# Designing a minibinder for a Cupin 2 conserved barrel domain protein

The target is a Cupin 2 conserved barrel domain protein from Natrialbaceae.

Target sequence: MSDPLIRRRDEIEYETVDAADGLEKGVLVSDDHGAPHFAIRRFVLEPGAEVPKHTNDVEHEQYVLEGEYTVGIGNEEYAVEAGDSLLIPAGTVHWYRNEGDDPGAFICAVPNGDDEIELLE

Starting binder sequence: QDYERMSLAEMRREARRQDRVLREKGEGFKEFLRAALIFAERARAMRAEAERAGREEELREAEEFLADLRYYAEVLRAAQKRMRDQAPV

This is the structural model for those sequences.
Amino acid sequence: MSDPLIRRRDEIEYETVDAADGLEKGVLVSDDHGAPHFAIRRFVLEPGAEVPKHTNDVEHEQYVLEGEYTVGIGNEEYAVEAGDSLLIPAGTVHWYRNEGDDPGAFICAVPNGDDEIELLE
Amino acid sequence: QDYERMSLAEMRREARRQDRVLREKGEGFKEFLRAALIFAERARAMRAEAERAGREEELREAEEFLADLRYYAEVLRAAQKRMRDQAPV
């Protein structure tokens, strides 16, 4: 069992994401901090941000904290705003665009990965 | 390939090949995990049969490969972390 942990707002180091324009990433709690099953991350989409099409092998659960922006999921586009929740299934192509004048921000939860690896141990 | 029909020697060779591809090129994560899971199940069956039959050399070889697979689990976890860290979001 992992030890309890509080990470304060000012302890979170945000870094730009090289593969995107105007995207900042803050890892809130992850396996690096002892979380055994998934990570919680906070992202900021600066005005004009563009995150290109990509896929992940794991699903993403997201909650929009502020602003409004466009998310592409599969072949559809969705306008999202603060208070919305979304699921991006594993293997599904997705992208983001903030065409507004204000920042967008969201929480993203992702599993640590495939639990099947432990079956090798 | 047909992982279900490989000999132990073939499974060891194939696992080393896929390990090298993953570590050197960052490719083939899903296939290596799939192969490793099949190989682990098969190696455990081989270990159990060798133990029942008193075949010490076969038992040792199966146990050595199972130890290899535990190391490959570490390789797979490291690759998984890199893939997660590199994804934009």
């Amino acid at each position: 069992m992992s030890d309890p942990l509080i990470r304060r707002r000012d302890e979170i180091e945000y870094e730009t994401v090289d593969a995107a324009d105007g995207l900042e990433k803050g890892v809130l709690v992850s396996d690096d901090h002892g979380a055994p099953h998934f990570a919680i991350r906070r992202f900021v989409l600066e005005p004009g941000a563009e995150v290109p099409k990509h896929t992940n092998d794991v699903e993403h659960e997201q909650y929009v904290l502020e602003g409004e922006y466009t998310v592409g999921i599969g072949n559809e586009e969705y306008a999202v705003e603060a208070g919305d929740s979304l699921l991006i299934p594993a293997g599904t192509v997705h992208w983001y665009r903030n065409e507004g004048d204000d920042p967008g921000a969201f929480i993203c939860a992702v599993p640590n990965g495939d639990d099947e690896i432990e079956l090798l141990e | 390939q047909d992982y279900e029909r490989m000999s132990l020697a073939e499974m060891r060779r194939e696992a080393r090949r896929q390990d090298r591809v993953l570590r050197e090129k960052g490719e083939g994560f899903k296939e290596f995990l799939r192969a490793a899971l099949i190989f682990a199940e098969r190696a455990r069956a081989m270990r159990a049969e060798a133990e029942r039959a008193g075949r010490e050399e076969e038992l040792r070889e199966a146990e050595e490969f199972l130890a290899d697979l535990r190391y490959y689990a570490e390789v797979l976890r490291a690759a998984q972390k890199r893939m997660r860290d590199q994804a934009p979001v």

All structures and outcomes here are computed predictions, not experimental measurements.

## Candidate 1: A40F/L69I

What does A40F/L69I, in binder helices 2 and 3, do to the starting design?

Prediction: The modelled interface is essentially unchanged in quality. Binder Ala40 and Leu69 only graze target Leu120, whereas Phe40 and Ile69 both pack against it. However, binder Arg44 loses its hydrogen bond to the backbone of target Leu119, which may cancel the gain. The starting design remains the parent sequence, the best so far, on which the next candidate is built.

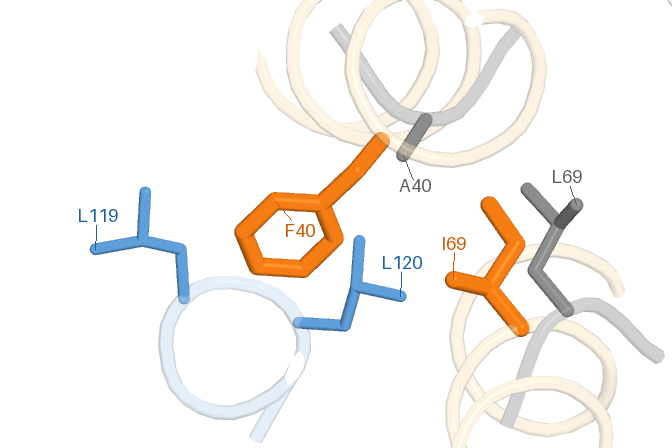
A40F/L69I beside target Leu119 and Leu120, with old side chains in gray, new ones in orange and target residues in blue. The close-ups each come from a single predicted structure, whose polar contacts are dashed; the discussion ignores those that don't recur across predictions.

## Candidate 2: Q80N

What happens when Q80N shortens a helix 3 side chain by one carbon?

Prediction: The modelled interface improves. Binder Gln80 rests against target Gly113, while Asn80 hydrogen-bonds to the backbone of target Asn112. The shorter side chain probably places its amide at a better distance from this loop. Q80N is carried forward.

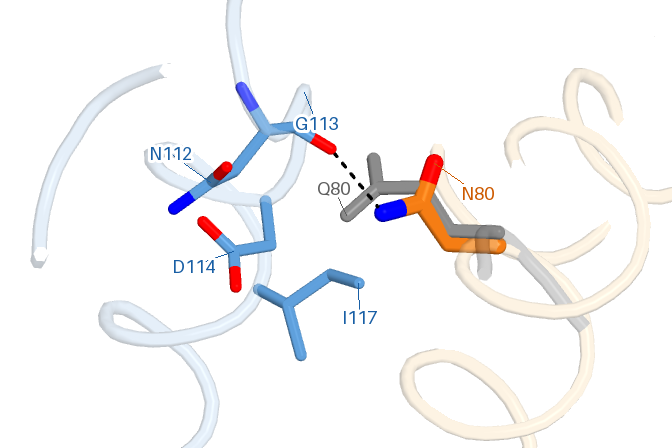
Q80N with target Asn112, Gly113, Asp114 and Ile117.

## Candidate 3: R77E

How does the binder respond to R77E, a charge reversal in helix 3?

Prediction: This candidate is expected to be a weaker binder. Binder Arg77 lies against target Ile117 and forms a salt bridge with target Glu121. Glu77 keeps the packing but puts a negative charge near Glu121, so repulsion probably replaces attraction. The parent sequence stands.

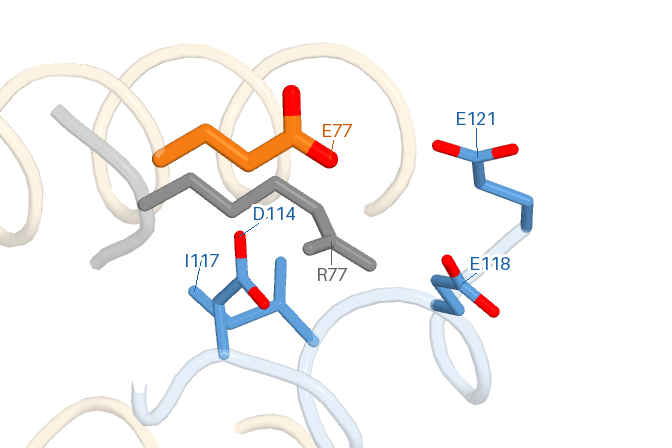
R77E with target Asp114, Ile117, Glu118 and Glu121.

## Candidate 4: L69Y/R77A

What follows from L69Y/R77A, which enlarges one helix 3 side chain and trims another?

Prediction: The modelled interface deteriorates sharply. In the parent sequence, Leu69 skims target Leu120, and Arg77 engages target Ile117 and Glu121. The candidate cannot be placed reliably on the target, so its contacts are unknown. Losing arginine is a plausible cause, but tyrosine may also contribute. Neither mutation is kept.

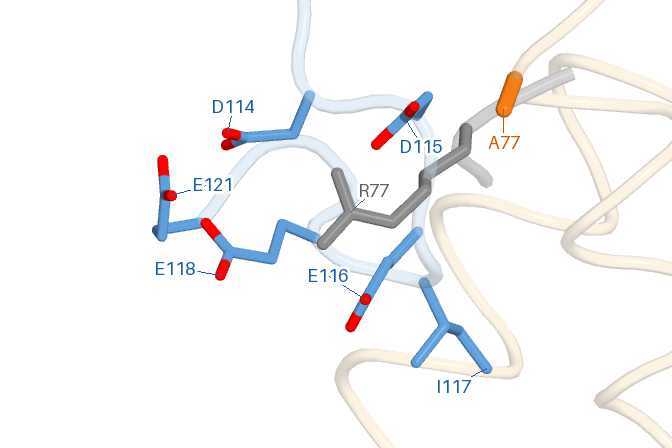
R77A with target residues including Asp114, Ile117 and Glu121.

## Candidate 5: K81Y

What is the effect of K81Y, further along helix 3?

Prediction: A much weaker binder is expected. Binder Lys81 forms salt bridges with Asp31 and Asp32 in a target loop, and with Tyr81 no dependable binding arrangement emerges. A neutral ring cannot supply the positive charge that this acidic pair seems to require. Lys81 stays.

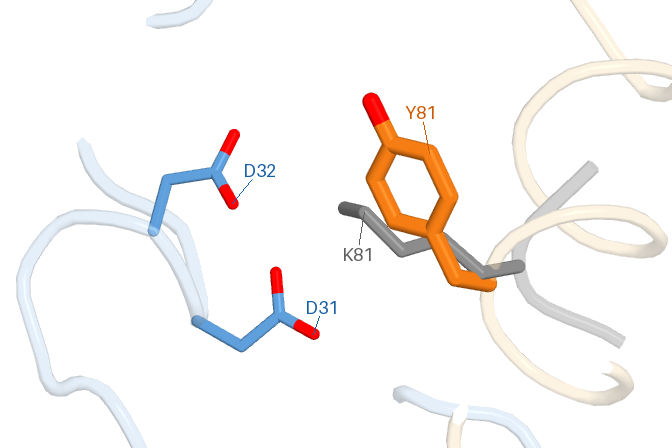
K81Y with target Asp31 and Asp32.

## Candidate 6: K30Y/A78G

How does K30Y/A78G, spanning helices 2 and 3, compare with the parent sequence?

Prediction: The modelled interface improves. Binder Lys30 contacts target Asp57 and forms a salt bridge with it; Tyr30 keeps the contact and makes a hydrogen bond instead. Neither alanine nor glycine at binder position 78 touches the target consistently.

Elsewhere, binder Leu33 gains contact with target Glu116, while binder Pro88 leaves target Ala19. Binder Val89 settles against target His54 and trades a backbone hydrogen bond with target His94 for one with Asn56. Neither mutation is tested alone, so the credit cannot be divided. Both join the parent sequence.

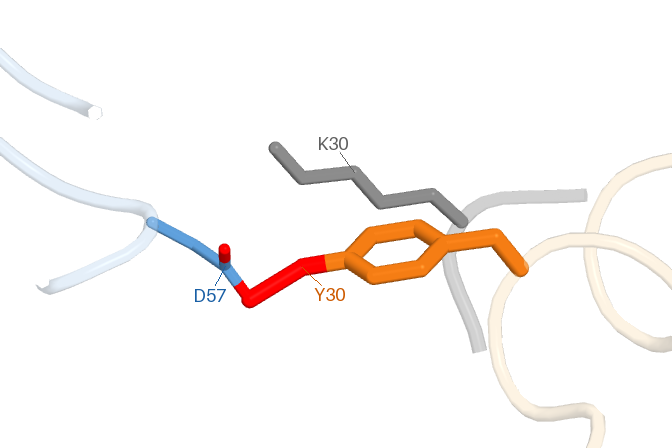
K30Y with target Asp57.

## Candidate 7: L37A

What does trimming a helix 2 leucine with L37A do?

Prediction: The modelled interface deteriorates severely. Binder Leu37 nestles against Glu116, Leu119 and Leu120 in the target's C-terminal helix. The Ala37 complex is too uncertain to interpret, but a methyl group is probably too small to cover this largely hydrophobic patch. Leu37 is retained.

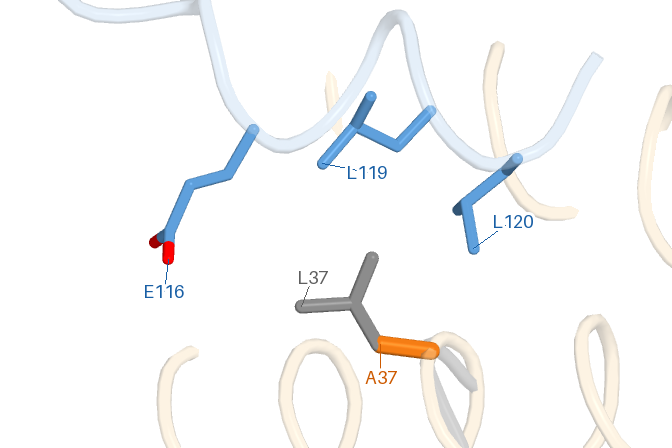
L37A, laid onto the earlier design's pose, with target Glu116, Leu119 and Leu120.

## Candidate 8: V89W

How does the binder fare with V89W at the tip of its C-terminal tail?

Prediction: It is expected to be a far weaker binder. Binder Val89 sits among target Phe43, His54, Tyr96 and Phe106. Trp89 reaches target Val17, Ala19, Leu23 and Val51 but loses Tyr96 and Phe106. Backbone hydrogen bonds to target His54 and Asn56 also disappear, although the new side chain bonds to His54. The bulky ring apparently fits this pocket poorly despite its wider reach. The mutation is dropped.

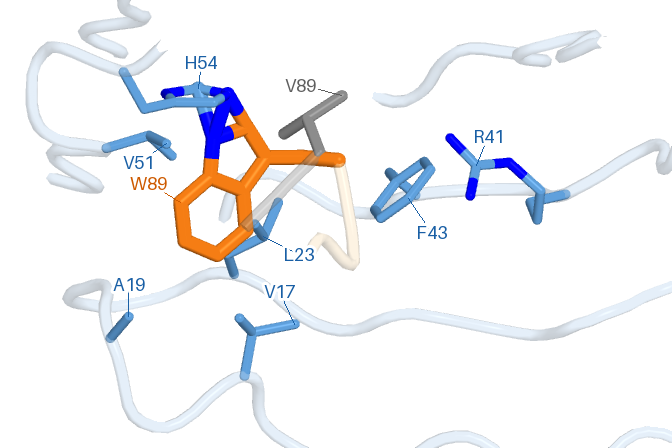
V89W with target residues including Val17, Leu23, Phe43 and His54.

## Candidate 9: R77W

What happens when R77W puts a large aromatic ring in helix 3?

Prediction: The modelled interface deteriorates greatly. In the current parent sequence, Arg77 lies against target Ile117 and pairs with target Asp114. The Trp77 candidate has no trustworthy placement. Glutamate also fared poorly here, suggesting that this acidic stretch of the target favors a positive partner. Arg77 remains.

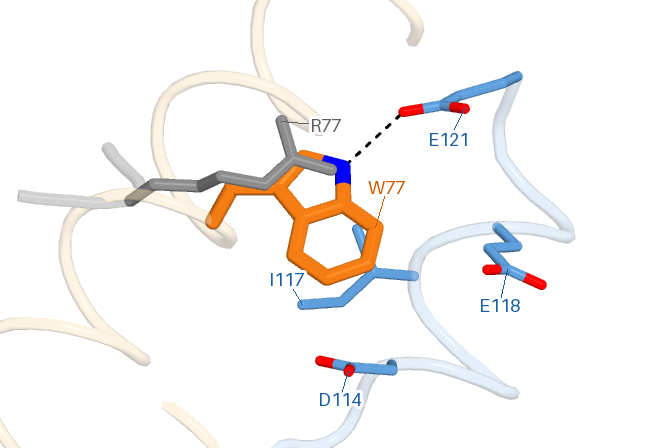
R77W with target Asp114, Ile117, Glu118 and Glu121.

## Candidate 10: N80Q

What does N80Q, a return to the starting residue, do now that the binder carries Tyr30 and Gly78?

Prediction: The result is expected to be a much weaker binder. Binder Gln80 again touches target Gly113, giving up the hydrogen bond to the backbone of target Asn112. Binder Val89 also rearranges, losing backbone bonds to target Asn56 and His60 while regaining one to His94. Asparagine is thus favored in both backgrounds, and it is kept.

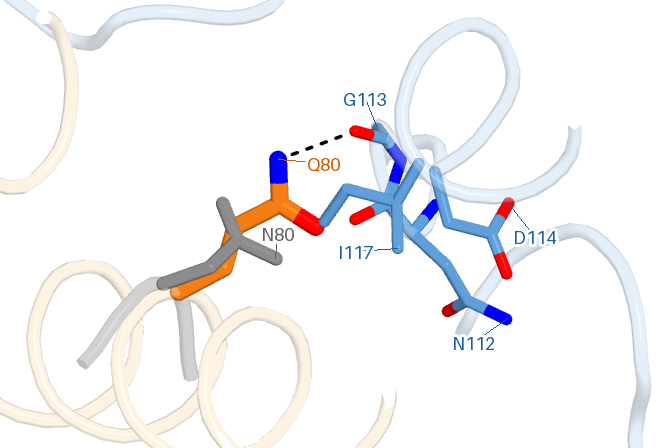
N80Q with target Asn112, Gly113, Asp114 and Ile117.

## Candidate 11: R70E

How does R70E, which reverses a charge earlier in helix 3, affect the complex?

Prediction: The modelled interface deteriorates markedly. Binder Arg70 leans on target Glu121, and with Glu70 the binder's position becomes uncertain. Even without a salt bridge to lose, an acid near the target's terminal glutamate could be repelled. The parent sequence is unchanged.

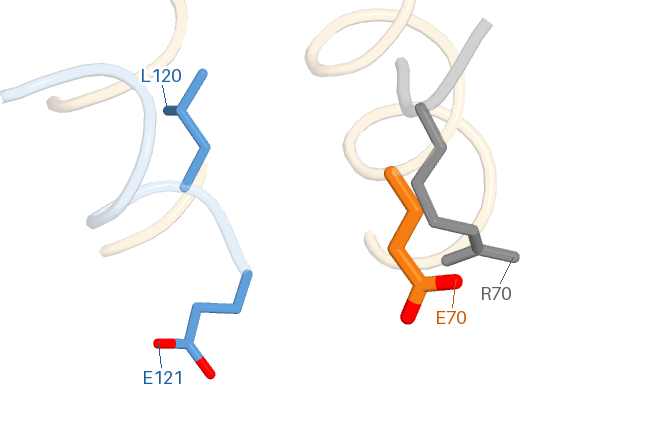
R70E with target Leu120 and Glu121.

## Candidate 12: V89P

What comes of ending the binder in proline with V89P?

Prediction: A stronger binder is expected. Binder Pro89 keeps valine's contacts with target Phe43, Tyr96 and Phe106, and packs against Leu23 in place of His54. Its backbone bonds to target His54 and His94, where valine's bonded to His54, Asn56 and His60.

Nearby, binder Asp85 gains a backbone hydrogen bond to target Lys25, and binder Pro88 gains one to target Asn56, plus contact with Ala19. The compact proline ring may fit the hydrophobic pocket while stiffening the tail. V89P enters the parent sequence.

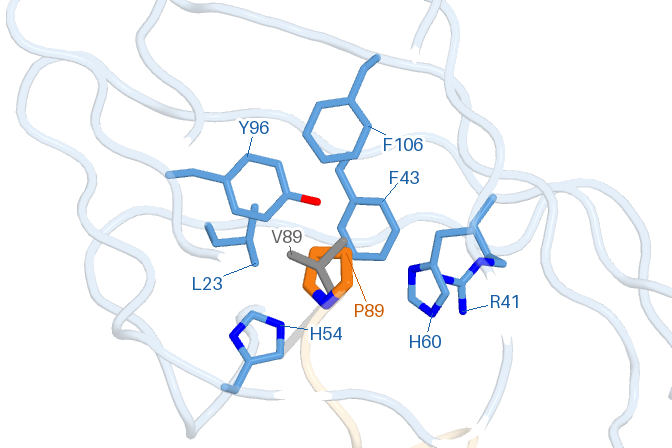
V89P with target residues including Leu23, Phe43, Tyr96 and Phe106.

## Candidate 13: P88M

What does P88M do at the neighboring tail position?

Prediction: The modelled interface deteriorates. Binder Met88 preserves proline's contacts with target Ala19, His54 and Asn56 and adds Pro52. Binder Arg84, however, loses its salt bridge to target Asp31 and packs against target Val58 instead of Asn112. That shift, or a more flexible tail, may outweigh the added contact. Pro88 stays.

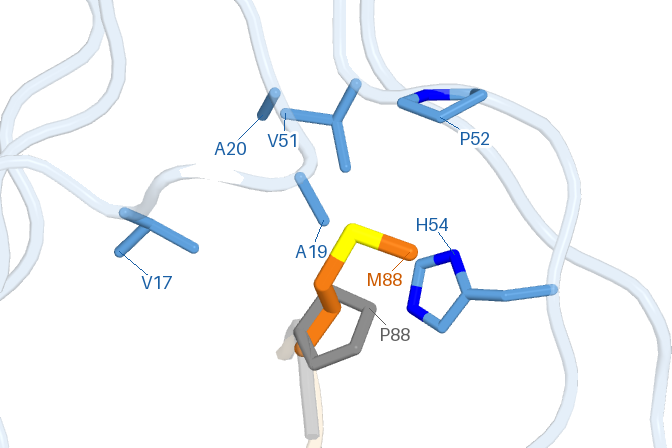
P88M with target residues including Ala19, Pro52 and His54.

## Candidate 14: R44I/A73L

How does R44I/A73L fare, placing branched hydrophobic side chains in helices 2 and 3?

Prediction: This candidate is expected to be a far weaker binder. Binder Arg44 hydrogen-bonds to the backbone of target Leu119, and binder Ala73 fits against target Leu120 and Glu121. No reliable complex emerges after the mutations. Isoleucine's side chain cannot make that bond, and leucine may crowd a tight space, but the effects cannot be separated. Both mutations are discarded.

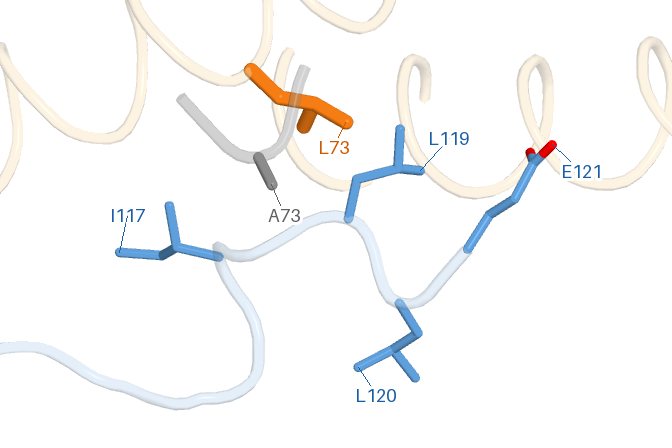
A73L with target Ile117, Leu119, Leu120 and Glu121.

## Candidate 15: R70E

What does R70E do in a parent sequence that now ends in Pro89?

Prediction: The modelled interface deteriorates, though less steeply than before. Binder Arg70 rests on target Glu121, whereas Glu70 only brushes target Leu120 and Glu121. Lost packing and an unfavorable charge would fit both tests. Arg70 is retained.

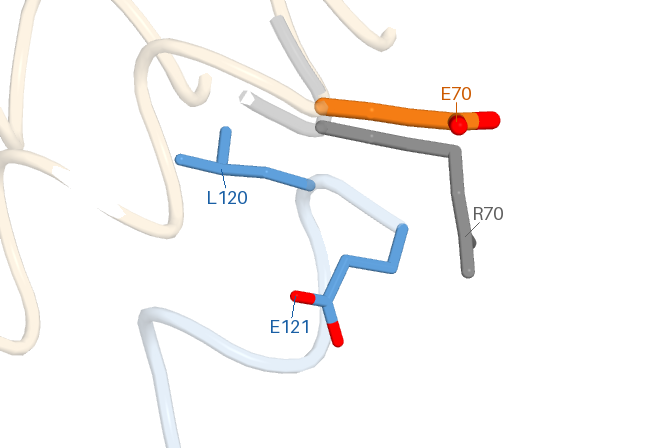
R70E beside target Leu120 and Glu121.

## Candidate 16: Y30R/L76E

What happens when Y30R/L76E adds a positive charge to helix 2 and a negative one to helix 3?

Prediction: A much weaker binder is expected. Binder Tyr30 contacts target Asp57, but Arg30 instead bonds to the backbone of target Gly113 and pairs with Glu116. Binder Leu76 covers target Ile117, while Glu76 makes no lasting contact. Binder Ala73 and Arg77 also lose their hold on target Glu121. Putting a charge at a hydrophobic contact may shift the helices, although this candidate alone cannot assign the cause. Neither mutation is adopted.

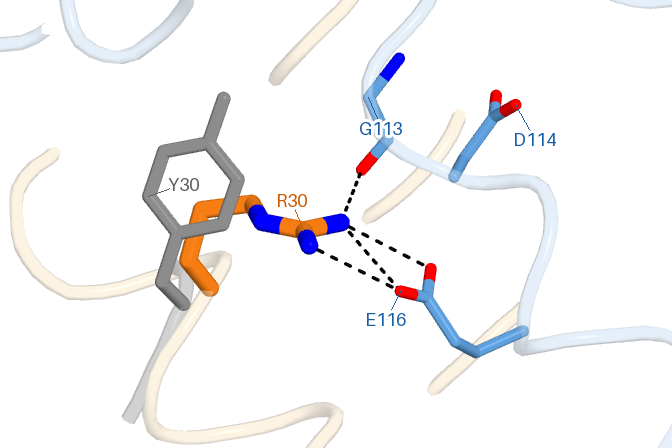
Y30R, with the old binder laid onto the new pose, beside target Gly113, Asp114 and Glu116.

## Candidate 17: R84S

What is the effect of R84S near the end of helix 3?

Prediction: The modelled interface deteriorates sharply. Binder Arg84 forms a salt bridge with target Asp31 and lies along target Asn112, bonding to its backbone. Ser84 merely grazes target Arg41, and binder Tyr30 and Arg70 lose their target contacts. Short, neutral serine probably cannot link the two target loops. Arg84 stays.

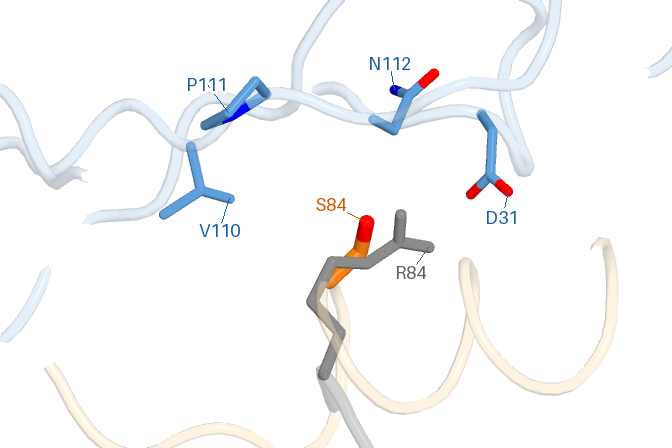
R84S with target Asp31, Val110, Pro111 and Asn112.

## Candidate 18: R84T

How does R84T, offering one more methyl group than serine, compare with the parent sequence?

Prediction: It too is expected to be a far weaker binder. Binder Thr84 touches target Val110 and Asn112 and makes a backbone hydrogen bond to target Arg41, but lacks arginine's bonds to Asp31 and Asn112. Binder Asn80 also switches its hydrogen bond from target Asn112 to Gly113. Local packing seems unable to replace arginine's reach and charge, and the parent sequence stands.

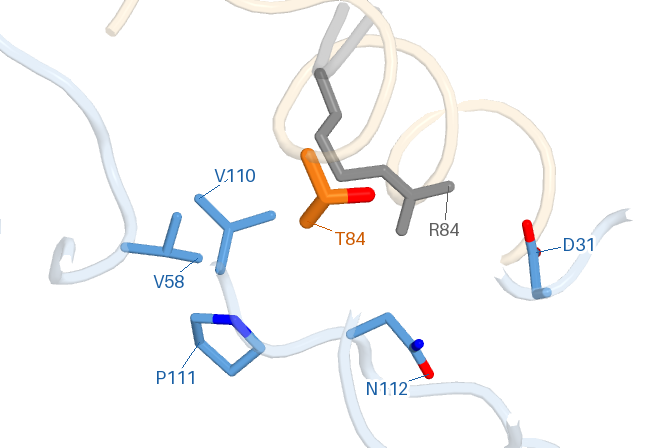
R84T with target residues including Asp31, Val110 and Asn112.

## Candidate 19: Y30R

What does Y30R do on its own?

Prediction: The modelled interface holds about steady. Binder Arg30 stays against target Asp57, replacing tyrosine's hydrogen bond with a salt bridge. This points to L76E, alone or in combination with Y30R, as the likely problem in candidate 16. With no clear gain, Tyr30 is kept.

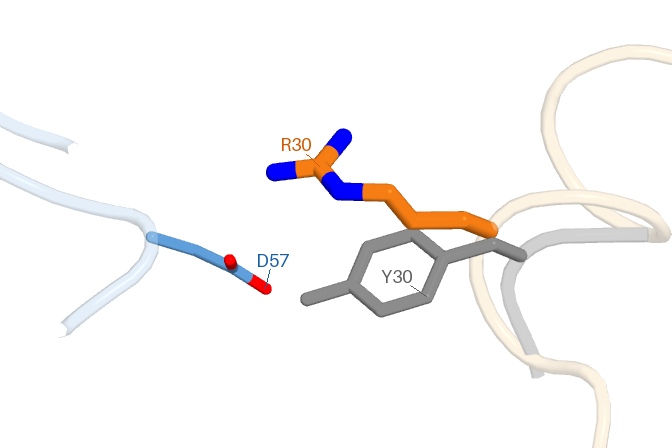
Y30R with target Asp57.

## The resulting design

The best design is candidate 12, which carries K30Y/A78G/Q80N/V89P and is expected to be a much stronger binder than the starting design. Its interface is predicted with confidence.

Final sequence: QDYERMSLAEMRREARRQDRVLREKGEGFYEFLRAALIFAERARAMRAEAERAGREEELREAEEFLADLRYYAEVLRGANKRMRDQAPP

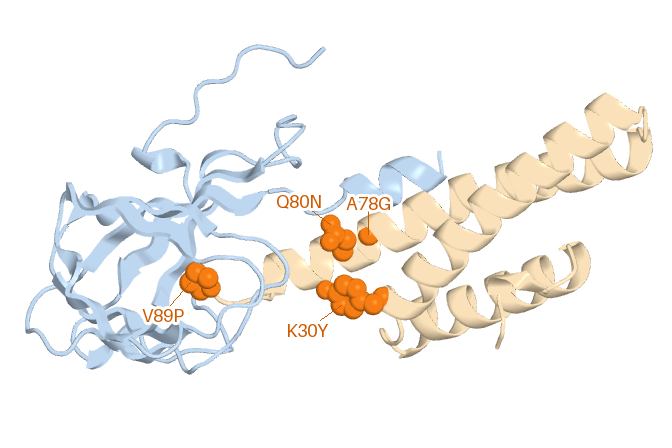
The whole final complex, with the target in pale blue, the binder in pale orange and side chains that differ from the start as orange spheres.

## What this target wants from a binder

The predictions favor hydrophobic cover for the target's C-terminal helix. Binder Phe29, Leu33 and Leu76 meet target Ile117, while binder Ala36, Leu37 and Ala73 meet target Leu120. Binder Arg44 adds a hydrogen bond to that helix's backbone.

Around this patch, they favor long, positive side chains facing the target's acids: binder Arg70 near Glu121, Arg77 at Asp114 and Glu121, Lys81 at Asp31 and Asp32, and Arg84 at Asp31. Binder position 80 does better with asparagine than glutamine, while position 30 accepts tyrosine or arginine against target Asp57. In the binder's tail, they favor Pro88 followed by a compact Pro89 in the pocket formed by target Leu23, Phe43, Tyr96 and Phe106.

On the binder, the predictions argue against acids at 70, 77 and probably 76, removing the positive charge at 77, 81 or 84, shrinking Leu37 to alanine, and placing methionine at 88 or tryptophan at 89. R44I/A73L is disfavored as a pair.